User: The target is large ribosomal subunit protein uL22.

Target sequence: MEAKATAKHLRISPIKVKRVIDLIKGKNLKEAKDILEFTSNNRASHYVKKVVNSAAANAENNHNMNLDSLYVFHASANQGKMMRRYKAGSMGRANPIIHRTTHITVVLKERE

Starting binder: HHHHMSRAGRRMVHLTYQKMHRYAKRQLKASKDPKKKAQYKAAIKELRRIRRAASRSNDAAKVIQELLAAVLPVKLQ

This is the structural model for those sequences.
């Protein structure tokens, strides 16, 4: 049985999120939360922490799972829709400004 | 060789180190258990070693994993 949470369309690059995700994959939920707290000095850790907390709430409320036995079974940072914006110029070609977005997914499972 | 740790990587290492060092020092001062005091004293020593060695690393993620490994086993026991 799994408990899952996803955050979509986050205005942060997937590379920054993947750096944090690699720290918590396979870790017990308690350890993952501590890792995220010690690295909470950046936006990526903040977003990942929110998704982990949502997945833990789903595990407790919707599946009646024991939080003490949970671990990060899966975590991913997938590139979402790119948003293009053009700066208007009167004298030359408009150059696009590209904003990357990220979807974060966390899946928790009970050990055993 | 131009494979030095990025500015963003150095900043993440620095801030993570500071947070973990502050935590370990607080625990050392607050703990009354001699075994835990010795463990946190050793953790602080290891944190300092990892930070000094970090200047020769081009891999911020590996340094952060080492910092976490120095403290979390004591915290989570």
């Amino acid at each position: 049985m799994e408990a899952k949470a996803t955050a979509k369309h986050l205005r942060i690059s997937p590379i920054k999120v993947k750096r944090v995700i690699d720290l918590i994959k396979g870790k017990n939920l308690k350890e993952a939360k501590d890792i995220l707290e010690f690295t909470s000095n950046n936006r990526a850790s903040h977003y990942v922490k929110k998704v982990v907390n949502s997945a833990a709430a789903n595990a407790e409320n919707n599946h009646n799972m024991n939080l003490d036995s949970l671990y990060v079974f899966h975590a991913s940072a997938n590139q979402g829709k790119m948003m293009r914006r053009y700066k208007a110029g009167s004298m030359g070609r408009a150059n696009p400004i590209i904003h990357r977005t990220t979807h974060i997914t966390v899946v928790l499972k009970e050990r055993e | 060789h131009h494979h030095h740790m990025s500015r963003a990587g150095r900043r993440m290492v620095h801030l993570t180190y500071q947070k973990m060092h502050r935590y370990a020092k607080r625990q050392l001062k607050a703990s009354k258990d001699p075994k835990k005091k010795a463990q946190y004293k050793a953790a602080i020593k290891e944190l300092r070693r990892i930070r000094r060695a970090a200047s020769r690393s081009n891999d911020a993620a590996k340094v952060i994993q080492e910092l976490l490994a120095a403290v979390l086993p004591v915290k989570l026991q």

Advisor: All structures and binding effects here are predictions rather than measurements, and they may be mistaken.

User: What do the binder edits G9E, L15G and D59N do together?

Advisor: Predicted affinity rises, and this design becomes the parent sequence. Gly9 has no steady partner, whereas Glu9 rests against target Arg19, whose charge complements it. Gly15 gives up leucine's packing on target Asn41, and position 59 stays out of contact. Binder Lys19 loses its bonds to target Glu37 and settles against Ser40. Glu9 is a plausible contributor, but no edit is isolated.

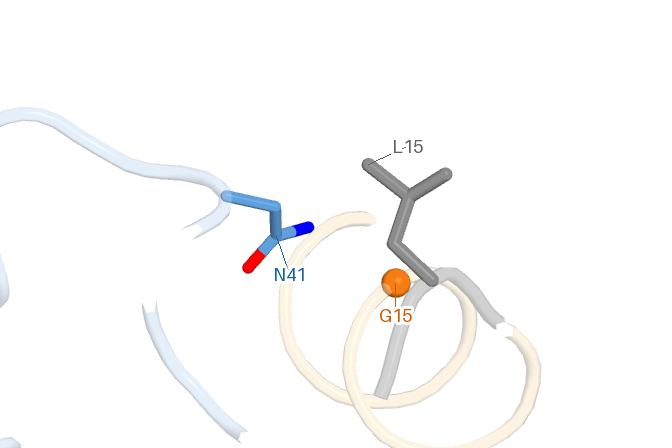
L15G is shown beside target Asn41, with the old side chain gray, the new one orange and target residues blue. Dashes in these pictures mark polar contacts in a single prediction; the text goes by what most predictions agree on, which may be fewer bonds.

User: What about A61T?

Advisor: It raises predicted affinity and joins the parent sequence. Ala61 makes no lasting contact, while the larger threonine grazes target Leu23, and binder Gln65 regains its starting contact with that leucine. The benefit may come from a snugger fit around this hydrophobic side chain.

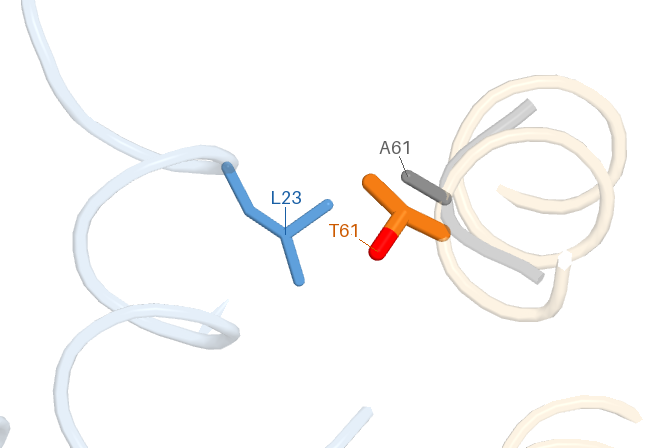
A61T is shown with target Leu23.

User: How does M20L fare?

Advisor: Predicted affinity falls, so the parent sequence stays. Either side chain lies against target Phe38, but binder Leu68 loses that ring and Leu72 loses target Ile35. New contacts from binder Val74 to target Glu31 and Ile35 apparently do not compensate.

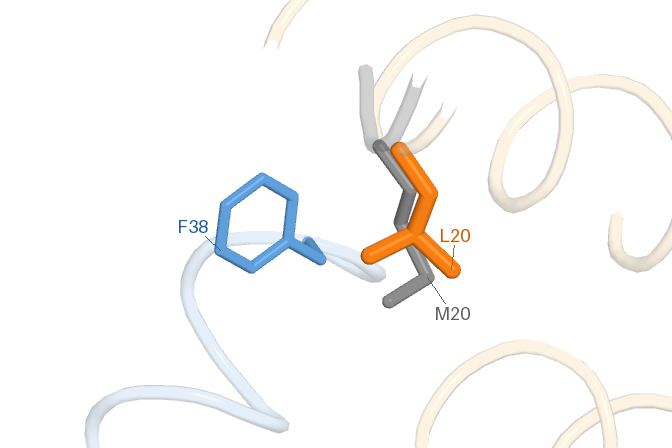
M20L is shown beside target Phe38.

User: And E9D with L68F?

Advisor: This design lowers predicted affinity and is set aside. The shorter Asp9 keeps the salt bridge that Glu9 makes with target Arg19, but no longer packs against it. Phe68 adds target Thr39 to leucine's partners, Ile35 and Phe38, while binder Gln65, Leu72 and Leu76 each lose packing. Shorter reach or crowding by the ring could be responsible.

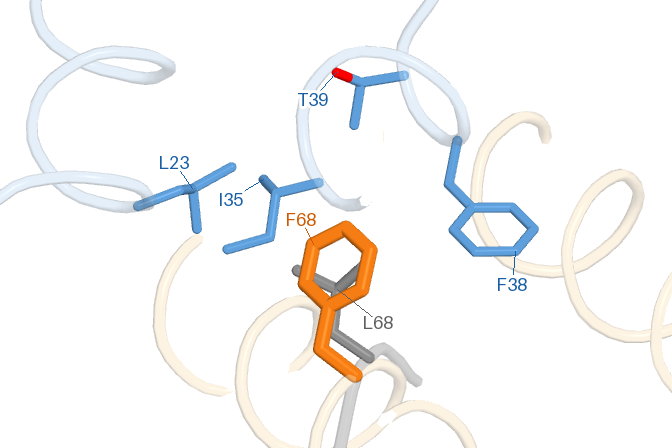
L68F appears among target Leu23, Ile35, Phe38 and Thr39.

User: What happens with E9S, Y23I and Q65F?

Advisor: Predicted affinity falls sharply, and none is kept. In the parent sequence, Glu9 pairs with target Arg19, Tyr23 lies against target Phe38, and Gln65 meets target Leu23. The edited binder cannot be placed reliably, so its contacts are unknown. Losing a charge, removing a ring or adding bulk could each matter.

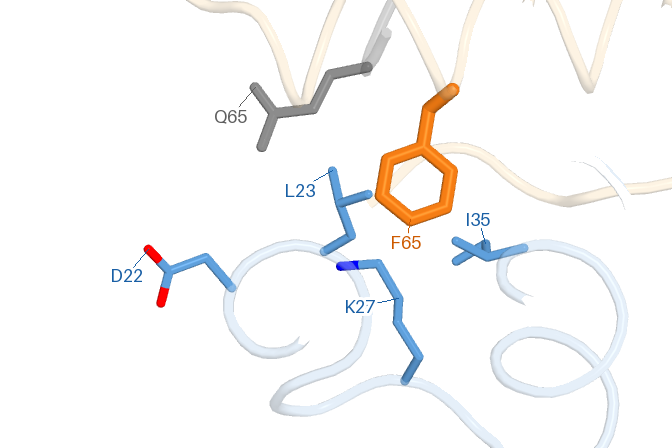
Q65F is shown with target Asp22, Leu23, Lys27 and Ile35.

User: What does Q65L do alone?

Advisor: It brings a large fall in predicted affinity, so Gln65 stays. Leucine still touches target Leu23, but the binder shifts: its Leu72 loses target Asp34 and Ile35, and its Lys75 stops packing on Asp34. Glutamine's polar tip may suit this spot, near charged target residues, better than a purely hydrophobic group.

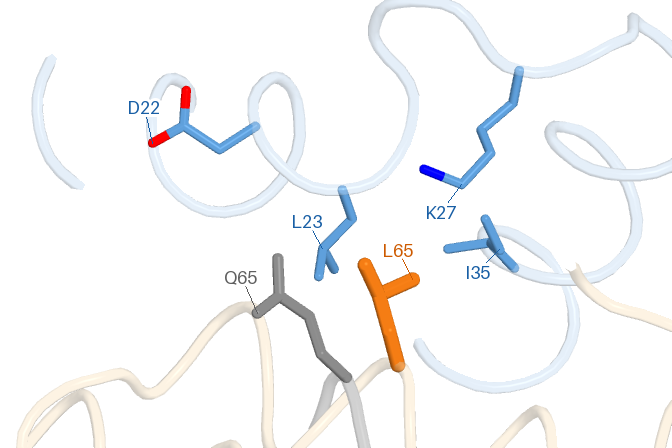
Q65L is shown near target Asp22, Leu23, Lys27 and Ile35.

User: And T16E?

Advisor: Predicted affinity drops steeply, and the edit is discarded. Thr16 only brushes target Phe38, Thr39 and Asn41, and no dependable arrangement emerges with glutamate. A longer, charged side chain may be hard to accommodate against these uncharged residues.

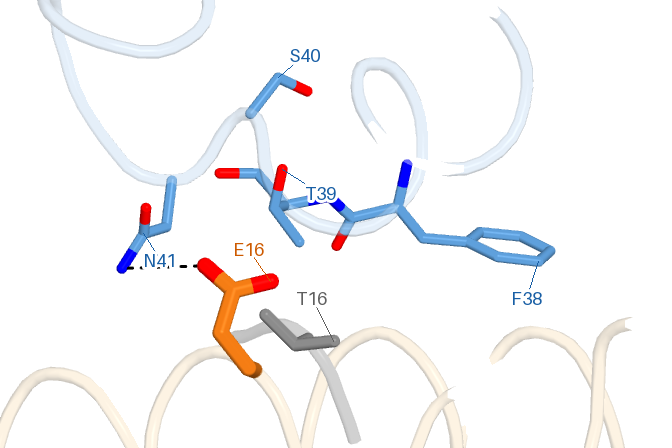
T16E appears beside target Phe38, Thr39, Ser40 and Asn41.

User: What about M20L together with L28A?

Advisor: Predicted affinity rises, and both edits enter the parent sequence. Leu20 lies against target Phe38 as methionine does, and position 28 has no steady target contact before or after. Since M20L alone is unfavorable in the same parent sequence, L28A makes the difference, perhaps through the binder's own helix packing. The contacts do not explain it: binder Leu68 and Leu72 lose the same packing as with M20L alone, so those losses are not necessarily harmful.

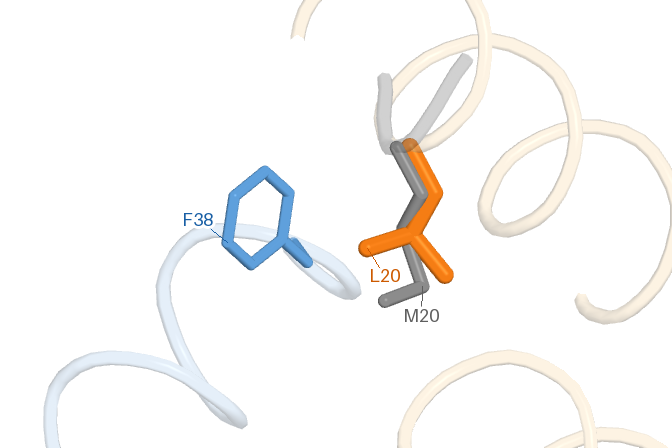
M20L is shown with target Phe38.

User: Does K62A change anything?

Advisor: Predicted affinity holds about level, and the parent sequence keeps Lys62. Neither lysine nor alanine engages the target here, which fits the lack of effect.

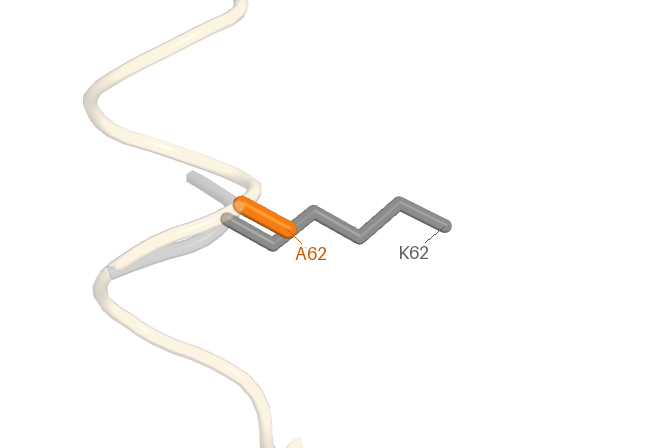
K62A is shown with no target residue near enough to draw.

User: How about M12L, H14R and Y17L?

Advisor: There is little change in predicted affinity, and the edits are not carried forward. Met12 touches target Thr39, whereas Leu12 touches target Asn42, possibly an even trade. Binder positions 14 and 17 make no steady target contact in either design.

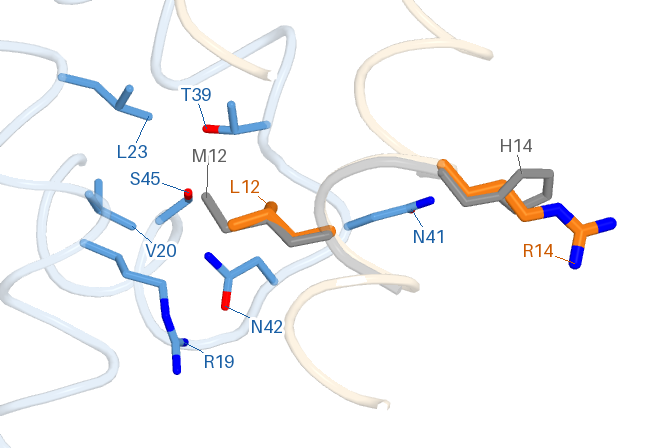
M12L and H14R appear with target Arg19, Val20, Leu23, Thr39, Asn41, Asn42 and Ser45.

User: What follows from T16F and K75E?

Advisor: Predicted affinity falls a long way, leaving the parent sequence unchanged. Thr16 now sits against target Thr39, while Lys75 packs against target Asp34 and Phe38 and forms a salt bridge with the aspartate. The new complex is too uncertain to read. Phenylalanine may be too bulky, and glutamate may repel Asp34, but their effects cannot be separated.

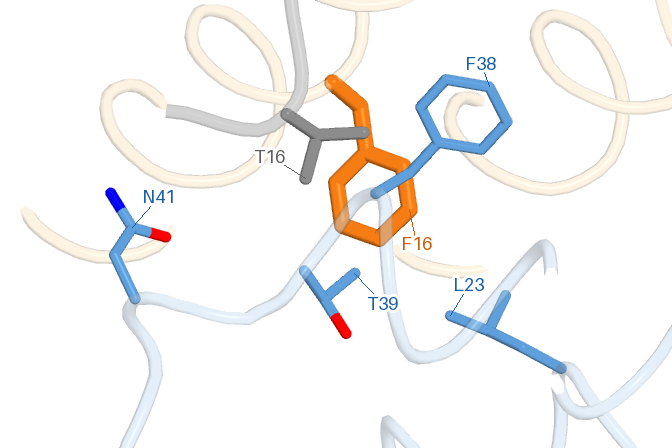
T16F is shown among target Leu23, Phe38, Thr39 and Asn41.

User: And E9N, L20I and L72Y?

Advisor: The design has much lower predicted affinity and is dropped. Asn9 replaces the salt bridge to target Arg19 with a hydrogen bond, and Ile20 still meets target Phe38. Tyr72 leaves that ring, touching target Glu31 and hydrogen bonding to Asp34. Binder Met12, Gln65 and Leu76 also lose packing. The new hydrogen bonds seem a poor exchange for charge pairing and hydrophobic contact.

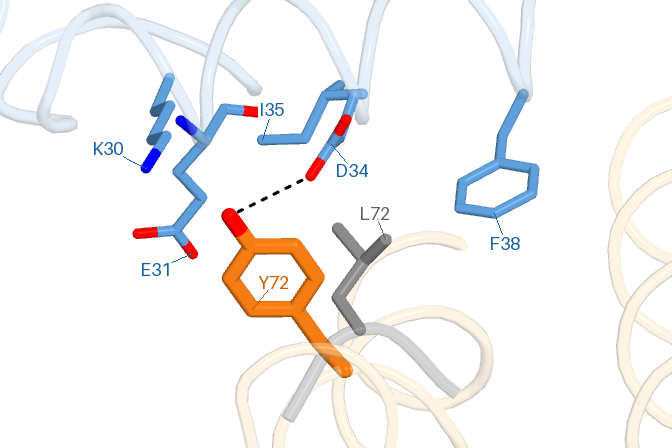
L72Y appears with target Lys30, Glu31, Asp34, Ile35 and Phe38.

User: What do E9Q, R11Y and Y23E give?

Advisor: Predicted affinity falls, so the parent sequence stands. Neutral Gln9 loses the salt bridge and only skims target Arg19. Tyr11 preserves arginine's backbone hydrogen bond to target Asn41. Glu23 still touches target Phe38, but offers it a charge in place of an aromatic ring. Binder Lys19 also loses packing on target Ser40 and Asn41, so several causes are possible.

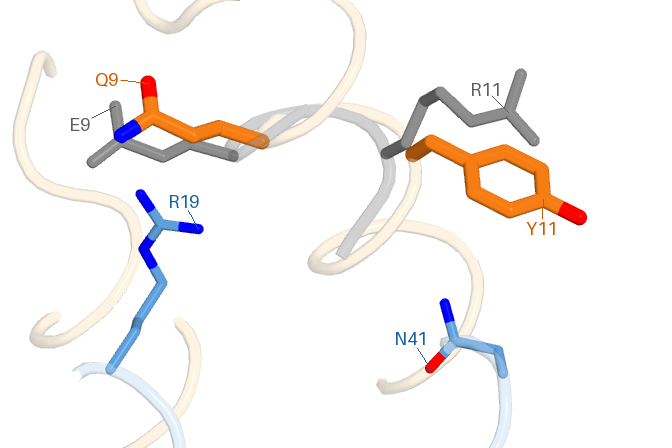
E9Q and R11Y are shown with target Arg19 and Asn41.

User: What if M12L, Y23V and L72Y are combined?

Advisor: A steep fall in predicted affinity follows, and none is retained. Met12 ordinarily meets target Thr39, and Tyr23 and Leu72 both meet target Phe38. With no trustworthy placement for this design, disrupted packing around that ring is only a guess.

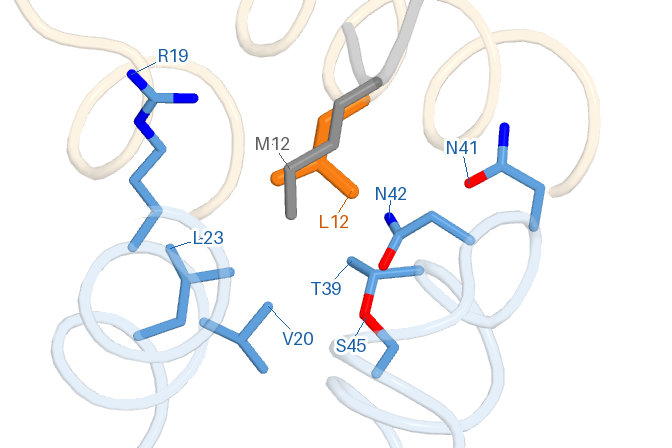
M12L is shown with target Arg19, Val20, Leu23, Thr39, Asn41, Asn42 and Ser45.

User: How do L20F and L76W fare?

Advisor: Predicted affinity falls markedly, so both leucines stay. Phe20 keeps the contact with target Phe38. Leu76 lies against target Lys30 and Glu31, whereas Trp76 meets Glu31 and Asp34, hydrogen bonding to the latter. Binder Met12 and Thr16 both lose target Thr39, suggesting that the added bulk unsettles the first helix.

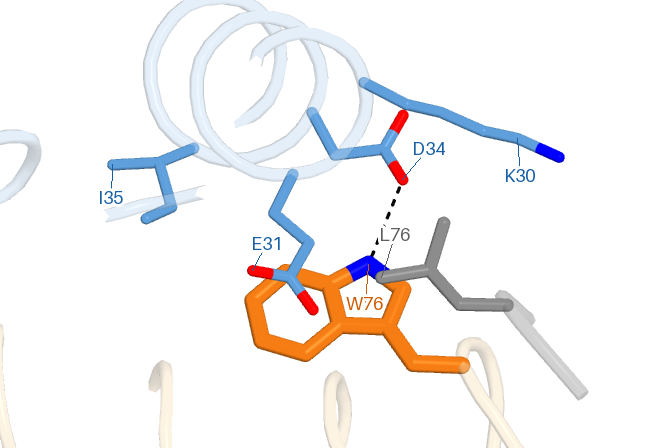
L76W appears beside target Lys30, Glu31, Asp34 and Ile35.

User: And L20A, E46Q and L68F?

Advisor: These greatly reduce predicted affinity and are not kept. In the parent sequence, Leu20 covers target Phe38, Leu68 covers target Ile35, and Glu46 has no steady target partner. The new binding geometry is unresolved, though alanine could leave a gap and phenylalanine could crowd its neighbors.

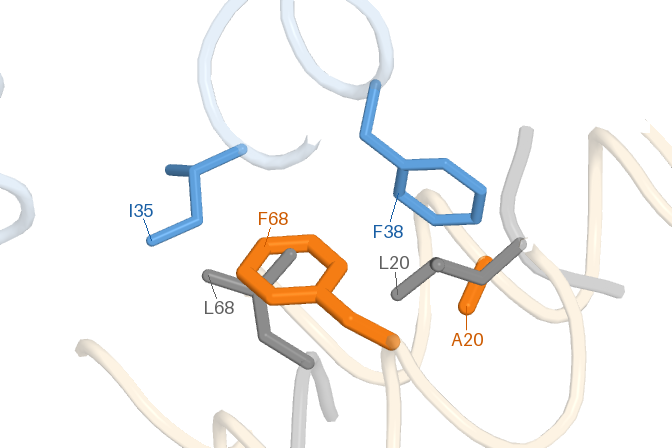
L68F and L20A are shown with target Ile35 and Phe38.

User: What about L20M with L72M?

Advisor: Predicted affinity goes down, and the parent sequence remains. Both methionines keep the leucines' partners, and Met72 adds target Glu31. Binder Leu68 regains target Phe38, while Leu76 loses target Lys30. These contacts do not clearly explain the fall, though flexible methionines may cost more to hold in place.

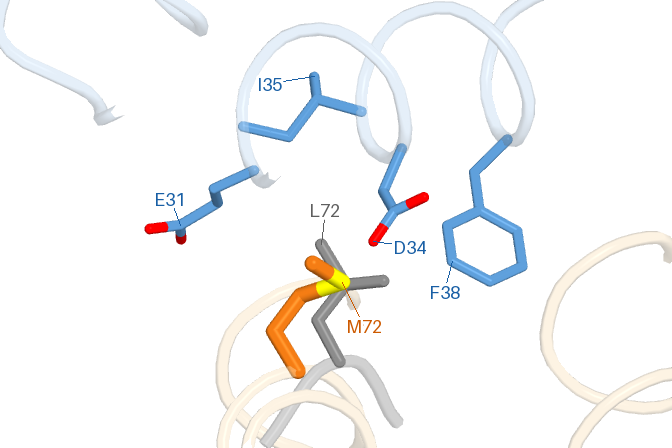
L72M appears among target Glu31, Asp34, Ile35 and Phe38.

User: What does A8S do?

Advisor: Predicted affinity is essentially unchanged, so Ala8 stays. Serine adds a hydrogen bond to target Arg19 where alanine has no stable contact. That bond may merely replace ones both groups would make with water.

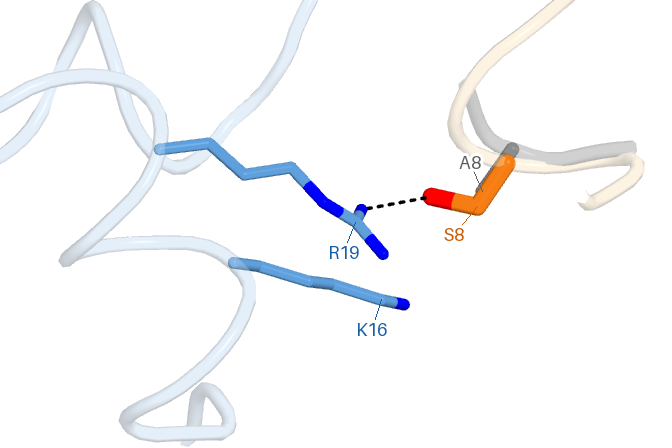
A8S is shown near target Lys16 and Arg19.

User: And L20K with L68M?

Advisor: Predicted affinity falls heavily, and neither edit is adopted. The leucines lie against target Phe38 and Ile35 respectively, but their replacements cannot be located with confidence. Burying lysine's charge beside the ring is a plausible penalty, although Met68 may contribute.

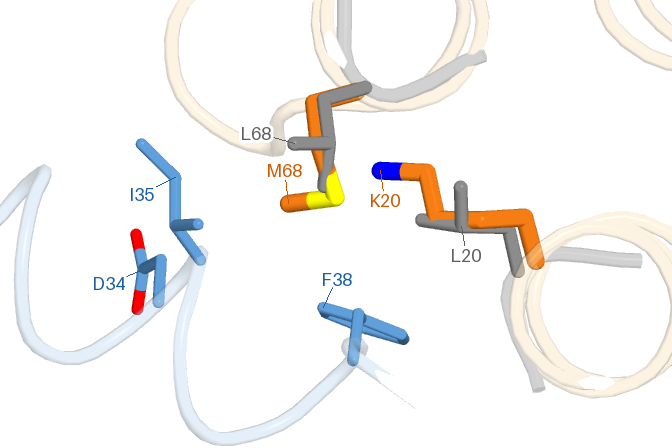
L68M and L20K are shown with target Asp34, Ile35 and Phe38.

User: Which design is best overall?

Advisor: It carries G9E, L15G, M20L, L28A, D59N and A61T. Its predicted affinity is far above that of the starting binder, and its interface is modelled with confidence.

Final binder: HHHHMSRAERRMVHGTYQKLHRYAKRQAKASKDPKKKAQYKAAIKELRRIRRAASRSNNATKVIQELLAAVLPVKLQ

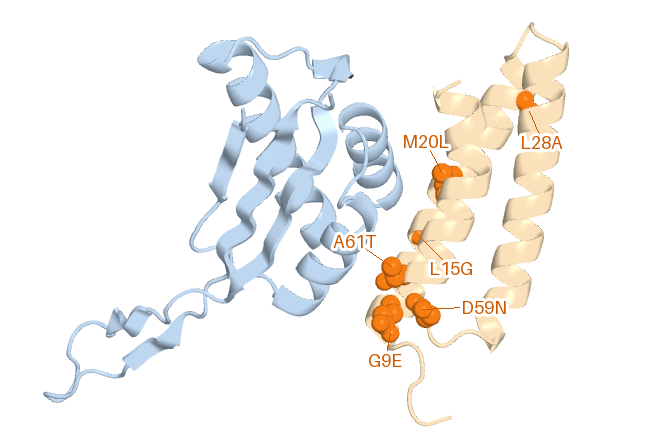
The whole final complex shows the target in pale blue and the binder in pale orange, with side chains that differ from the start as orange spheres.

User: What does this target want from a binder?

Advisor: The predictions favor close hydrophobic packing around target Phe38 and Ile35, supplied by binder Tyr23 and leucines at 20, 68 and 72. Binder Leu76 extends the packing to target Lys30 and Glu31. At target Leu23, they favor binder Ile64 alongside Thr61 and the polar Gln65.

Complementary charges flank this patch, with binder Glu9 pairing with target Arg19 and binder Lys75 with target Asp34. Binder Met12 and the compact Thr16 meet target Thr39, while binder Arg11 and Lys19 hold the target loop at Ser40 and Asn41. Away from the interface, Ala28 is favored in company with Leu20.

The clearest things to avoid are glutamate at binder position 16 and leucine at 65. Combined edits also argue, less directly, against removing the charge at 9, reversing it at 75, putting charges at 20 or 23, and swapping interface leucines for aromatic rings. An added contact or hydrogen bond is not enough by itself to raise predicted affinity.